We start from a 79-residue minibinder, two helices with a strand between them, that has no reliably predicted position on its target, an alpha/beta hydrolase from Exiguobacterium.

Here is the target: MLDQFSFTLPTEVIRGRKRIVRVYRPDFVSADERIPVLYMHDGQNVFDGKTATIGEGWSIDRHIEDLKLPLMVVAIASAPDWLDRYDEYSFYEDEMLYRRIGPELAKTRPTLGGRGRAYADWLMKELKPWIDERYATDPDDVGVMGSSMGGVISLYMMTAYPSIRRVGSLSTAA

And here is the starting design: SRRERRNRAFRRFLARLAEVLRRRGGEVAVVLVFRDSRRDAEAQEAALRQMRRIAEELGLRELLAAVDEAQRIFDELRR

The predicted pose of the binder on its target:
Amino acid sequence: MLDQFSFTLPTEVIRGRKRIVRVYRPDFVSADERIPVLYMHDGQNVFDGKTATIGEGWSIDRHIEDLKLPLMVVAIASAPDWLDRYDEYSFYEDEMLYRRIGPELAKTRPTLGGRGRAYADWLMKELKPWIDERYATDPDDVGVMGSSMGGVISLYMMTAYPSIRRVGSLSTAA
Amino acid sequence: SRRERRNRAFRRFLARLAEVLRRRGGEVAVVLVFRDSRRDAEAQEAALRQMRRIAEELGLRELLAAVDEAQRIFDELRR
């Protein structure tokens, strides 16, 4: 079962942008069975289909089905713009980006990086309770996962939020 | 190739990061997924910069050393 919702993120995360959140719950798990939840960054890449920025996506739903994992997935789409995504997935402002993107493009942005704490707080304090209220979840068995900068913020979230018990970091190669 | 060497260095960094996190009590998996993206090198280096700041903030000397090693390799490959 795959549900889709739209949330408006707080302005301190990203400038009032809507975000697509997809919720996958395996059909082989009863609706009343409380199962762990994996929150995945770059939600546009998590499942099959044409939303993926890396071709066919990661097909996490197929892997869960094949392995019969009693696991929910909450996939949070990233901002489509790379710099907005970077802001969201980093905890610190990054002055080296001014040098790489050039001063003219940098001037169009109030910051480069450093929105990740607000994004993580929204996830853990607003999205997660909303999910736990609507689905049969184990609220104490939470994982986070992402690719590249999404992996970095996932690993940091594990250090910052003790209730996160599991983390995955995807690495890419050419 | 230069890309392959960069990716291996980043994988080693992630493995060392995973070990640091496991000693702090978490369950950590590093999953390697191949994809073709021109932004991978920029993202990897940005990740190292963020991890340096995290390691400095939390006083994690082993993580800082892992960042330094990966950054040194990235710098060598840039030439």

Every structure and binding outcome you will meet is a computational estimate, and none has been measured. We compare each variant with the parent, meaning the best design so far.

We begin with Glu42Asp, in the binder's second helix. By the model's reckoning, this variant is a weaker binder than the parent. The swap keeps the charge and shortens the side chain. Aspartate suits helices less well, but neither design docks convincingly, so contacts offer no explanation.

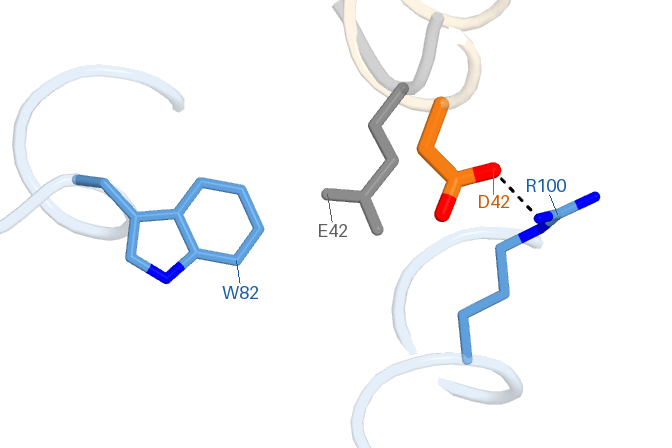
Glu42Asp with target Trp82 and Arg100, the old side chain in gray, the new in orange and target residues in blue. Only one of the repeated predictions is pictured each time, with dashes for its possible hydrogen bonds; the text goes by what most predictions agree on, which may be fewer bonds.

The Glu57Trp variant is expected to bind more weakly than the parent. A bulky aromatic replaces an acid farther along the same helix, and the binder's position stays uncertain.

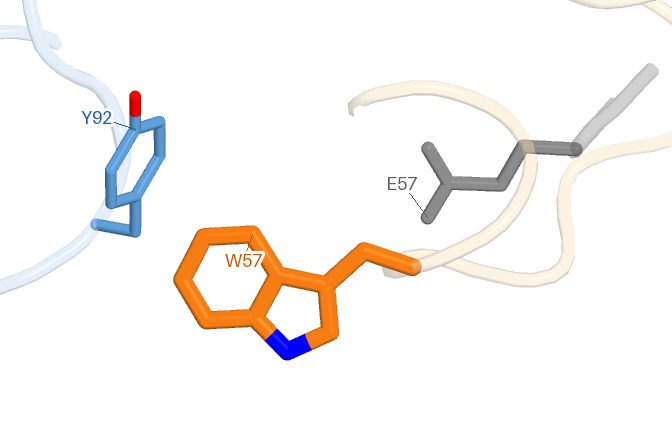
Glu57Trp with target Tyr92, the old binder laid onto the new pose.

For Asp36Gly + Arg39Ala, the prediction is a loss of affinity. Charges disappear from the loop and the start of the second helix. Glycine may loosen the loop, though we have no dependable contacts to consult.

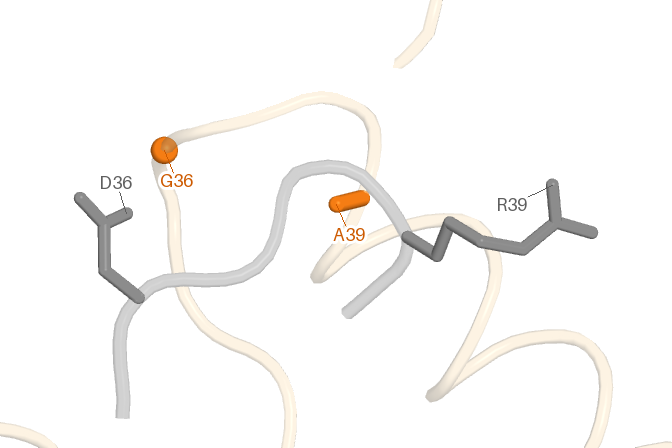
Asp36Gly + Arg39Ala, the old binder overlaid on the new pose, with no target residue near enough to draw.

After Leu21Lys, in the first helix, predicted affinity is about level with the parent's. This variant does take a defined position, with the lysine forming a salt bridge to target Asp141 and resting against Arg166. A plausible charge pair need not bring an advantage, and we keep the parent.

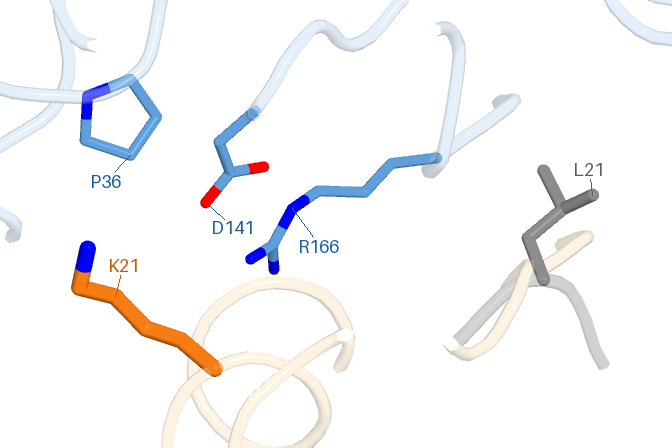
Leu21Lys with target Pro36, Asp141 and Arg166, the old binder laid onto the new pose.

The model makes Asn7Lys a weaker binder than the parent. It adds positive charge to an already arginine-rich part of the first helix, with no settled interface before or after.

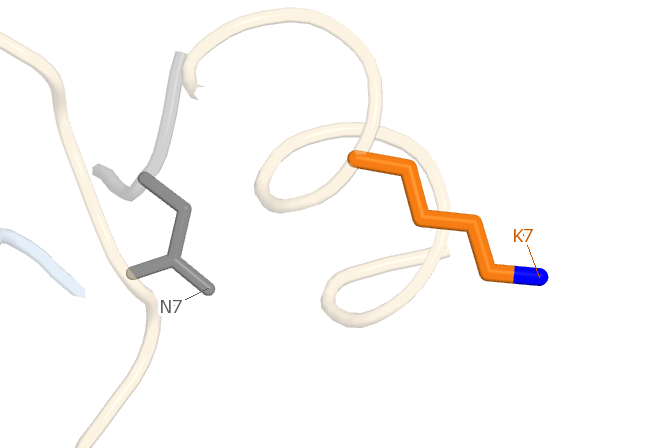
Asn7Lys, the old binder overlaid on the new pose, with no target residue in range.

Asp40Pro + Glu42Pro is expected to weaken binding. Both acids lie early in the second helix, which proline, lacking a backbone amide hydrogen, may distort. The docking remains unresolved.

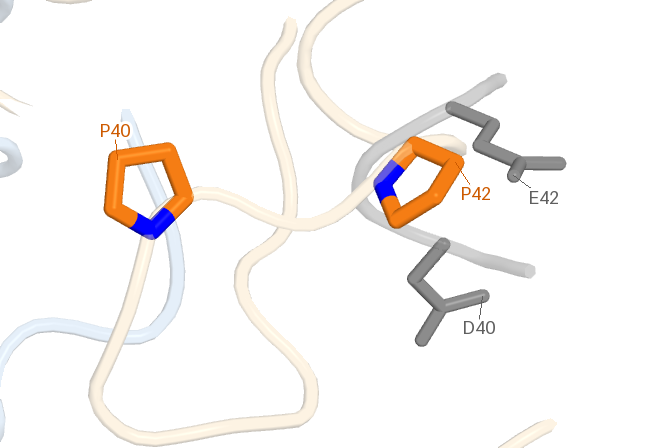
Asp40Pro + Glu42Pro, the old binder overlaid on the new pose, with no target residue close by.

Arg11Phe + Val30Tyr gives a predicted drop in affinity. Aromatic rings enter the first helix and the strand, but neither finds a partner we can trust, and we cannot separate their effects.

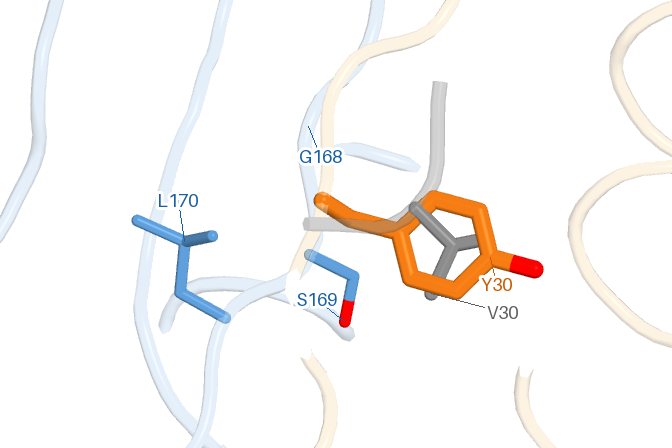
Val30Tyr with target Gly168, Ser169 and Leu170.

After Arg11Met + Arg53Tyr, computed affinity falls below the parent's. Each helix trades a positive charge for a more hydrophobic group, again without a clear placement to tell us why it matters.

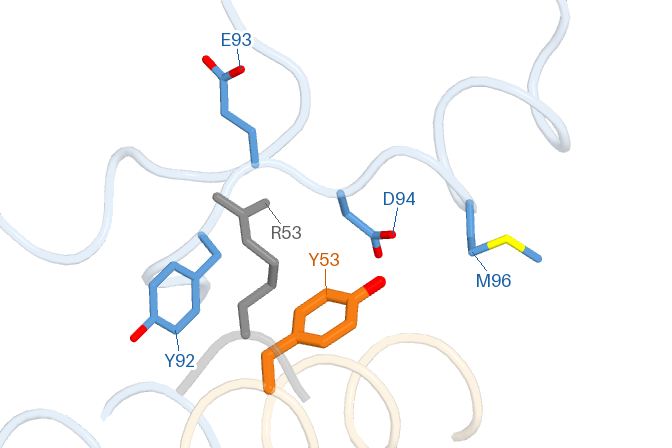
Arg53Tyr with target Tyr92, Glu93, Asp94 and Met96.

As modelled, Glu27Trp binds less well than the parent. The binder's strand exchanges an acid for a large ring, and its contacts are uncertain either way.

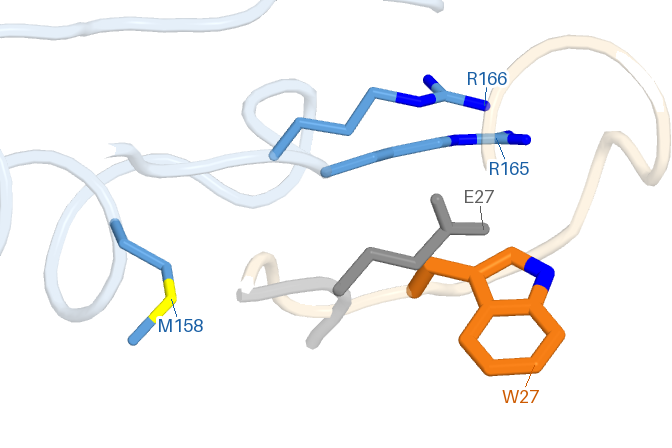
Glu27Trp with target Met158, Arg165 and Arg166.

We expect weaker binding from Glu45Phe, in the second helix. The added hydrophobic surface does not settle the binder onto the target, and the starting design remains the parent.

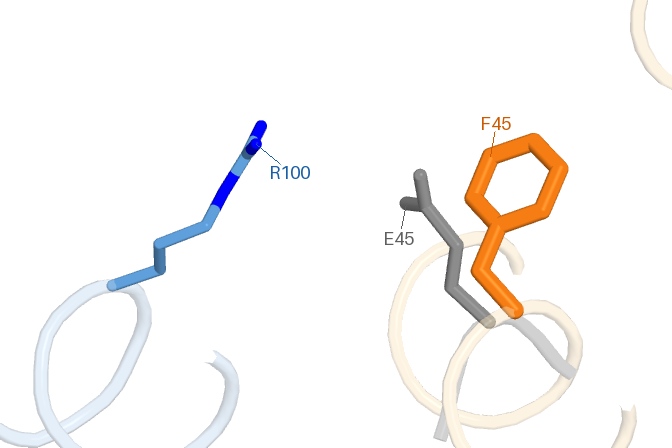
Glu45Phe with target Arg100.

Val31Asn + Val33Ser brings a large predicted gain in affinity. The binder now has a defined position. Its Asn31, on the strand, makes backbone-to-backbone hydrogen bonds with target Ser169 and Ser171, while the backbone of its Ser33, in the following loop, bonds to target Ser171. This looks like strand pairing along the target's sheet. Polar side chains may suit that serine-bearing edge better than valines do, but these bonds use the binder's backbone, and neither swap can take sole credit. We carry both forward.

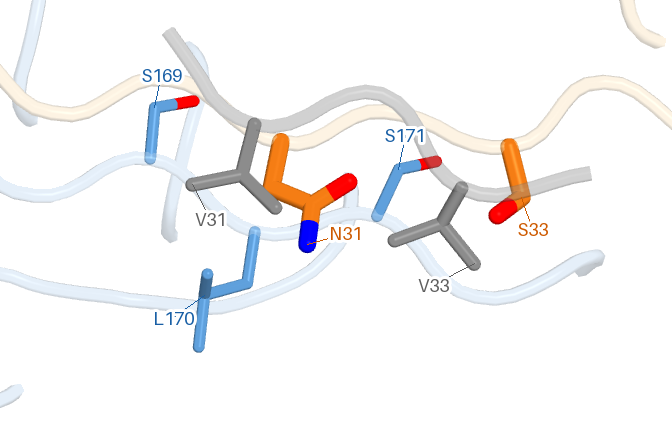
Val31Asn + Val33Ser with target Ser169, Leu170 and Ser171, the old binder laid onto the new pose.

After Glu42Asp on this new parent, predicted affinity falls sharply. Either acid forms a salt bridge with target Arg100, so look at the surroundings. Binder Arg35 gains a hydrogen bond to the backbone of target Ala174, but binder Arg38 approaches the like charge of Arg100. The binder's Arg24, Ser33 and Met51 also lose contacts with target Met158, Ser171 and Thr159, respectively. Perhaps the shorter acid keeps its bridge by shifting the binder.

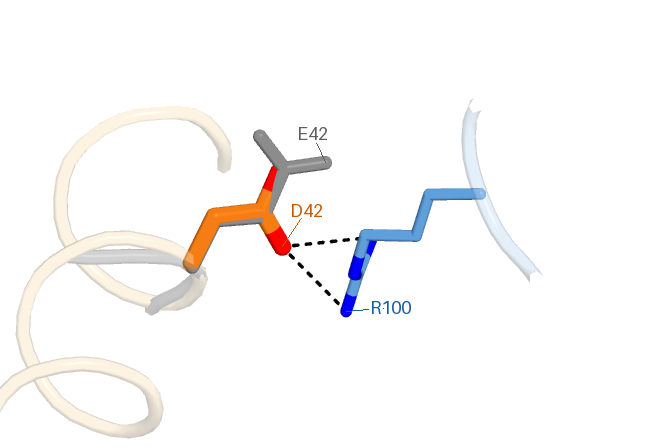
Glu42Asp with target Arg100, the old binder laid onto the new pose.

By the model's reckoning, Val30Ile + Ala46Pro is a far weaker binder. In the parent, the strand's Val30 lies against target Ser169, and the second helix's Ala46 grazes target Asp94 and Tyr156. The variant loses its defined position altogether. A mid-helix proline is the natural suspect, although the larger isoleucine could contribute.

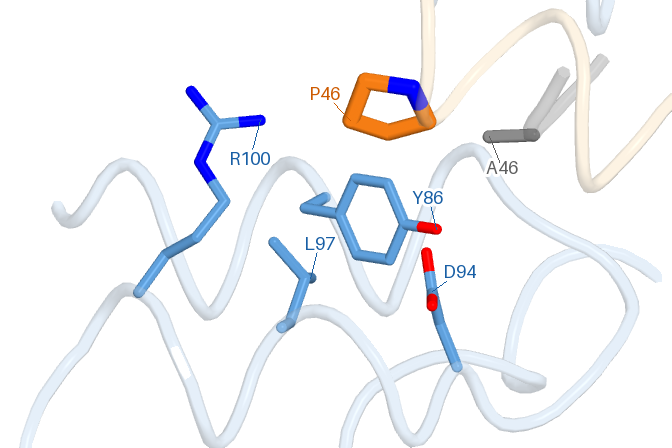
Ala46Pro with target Tyr86, Asp94, Leu97 and Arg100.

Leu21Gly + Arg24Ile is expected to bind much more weakly. The parent's first helix sets Leu21 against target Met158 and Thr159, and its Arg24 hydrogen-bonds to their backbone. The variant sits differently, with Gly21 just brushing target Trp58 and Ile24 target Glu56. Removing both the hydrophobic contact and the hydrogen bond donor probably unmoors this helix.

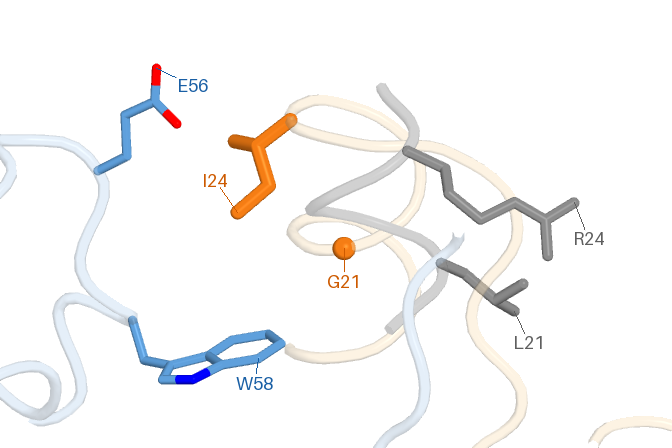
Leu21Gly + Arg24Ile with target Glu56 and Trp58, the old binder laid onto the new pose.

For Leu32Lys, in the loop, the prediction is a large gain. Leucine leans on target Leu170 and Ser171, whereas lysine only skims Thr172 and Ala174, so the benefit seems indirect. Binder Asn31 moves its backbone pairing from target Ser171 to Thr172 and reaches the Ser171 backbone with its side chain, while binder Leu14 meets Thr172. Hydrogen bonds from binder Arg24 to target Met158 and from binder Ser33 to target Ser171 are lost, so neither appears essential. Releasing the leucine may let the strand pair more comfortably. This variant becomes the parent.

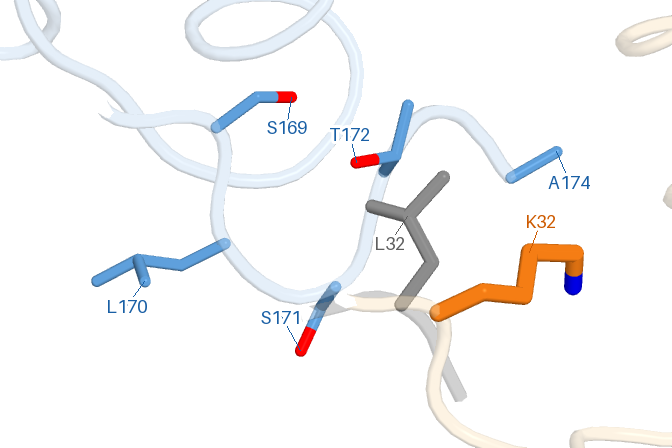
Leu32Lys with target Ser169, Leu170, Ser171, Thr172 and Ala174.

After Ala43Asn + Leu58Phe, both in the second helix, computed affinity drops steeply. Binder Ala43 fits against target Ala174, while asparagine only glances off target Arg100. Phe58 sits more firmly on target Ala160 than leucine does, and binder Ala47 closes on target Val152, but binder Asn31 and Leu14 lose the contacts they just gained. The asparagine may be too large for its place, though the swaps are not tested apart.

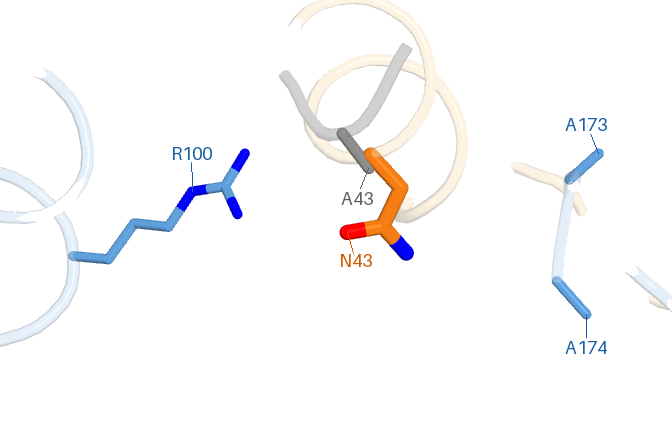
Ala43Asn with target Arg100, Ala173 and Ala174.

The model makes Ala47Phe a stronger binder than the parent. From the second helix, alanine hardly reaches target Val152 and Tyr156. Phenylalanine nestles against both, along with Leu155 and Ala174, apparently filling a hydrophobic hollow. Binder Arg24 and Lys32 gain hydrogen bonds to the backbones of target Met158 and Ala174, and binder Leu58 settles on target Ala160. The binder's Leu14, Leu17 and Gln50 give up packing against target Thr172, Leu155 and Ser90. We keep the swap.

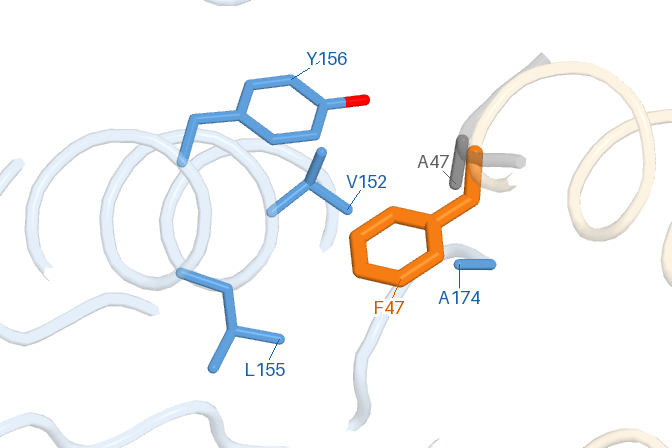
Ala47Phe with target Val152, Leu155, Tyr156 and Ala174.

The best design overall is therefore Val31Asn + Leu32Lys + Val33Ser + Ala47Phe, with a confidently modelled interface and far stronger predicted binding than the start.

Here is its sequence: SRRERRNRAFRRFLARLAEVLRRRGGEVAVNKSFRDSRRDAEAQEAFLRQMRRIAEELGLRELLAAVDEAQRIFDELRR

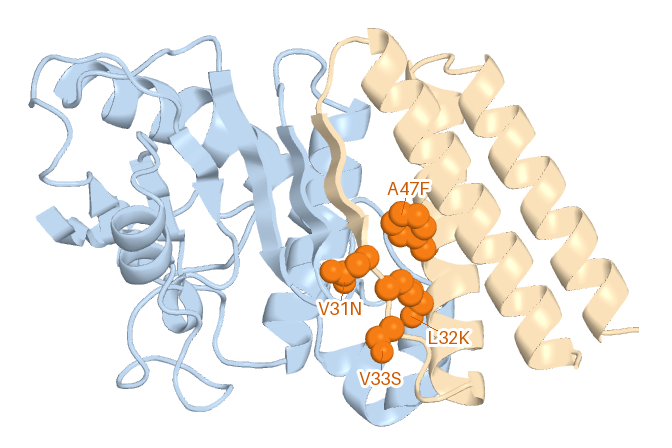
The final complex, target in pale blue and binder in pale orange, with side chains that differ from the start as orange spheres.

So what does this target want? The predictions favor a binder strand whose backbone, at positions 27, 29 and 31, pairs with the target from Arg165 to Thr172. Binder Glu27 supplies an acid for target Arg166, and at the other end the polar run Asn31, Lys32 and Ser33 is preferred to the original hydrophobic one.

They also favor hydrophobic cover for the target helix from Val152 to Ala160, with an aromatic ring at binder position 47, joined by Leu21, Met51, Ile54 and Leu58. Around this core, binder Arg24 and Gln50 donate hydrogen bonds to the target backbone, and binder Arg49 and Glu57 pair with target Asp94 and Arg117, although no variant isolates those interactions.

Finally, the predictions argue against shortening binder Glu42. With less certainty, because the swaps come in pairs, they favor keeping position 43 small, preserving Leu21 and Arg24, and leaving proline out of the second helix.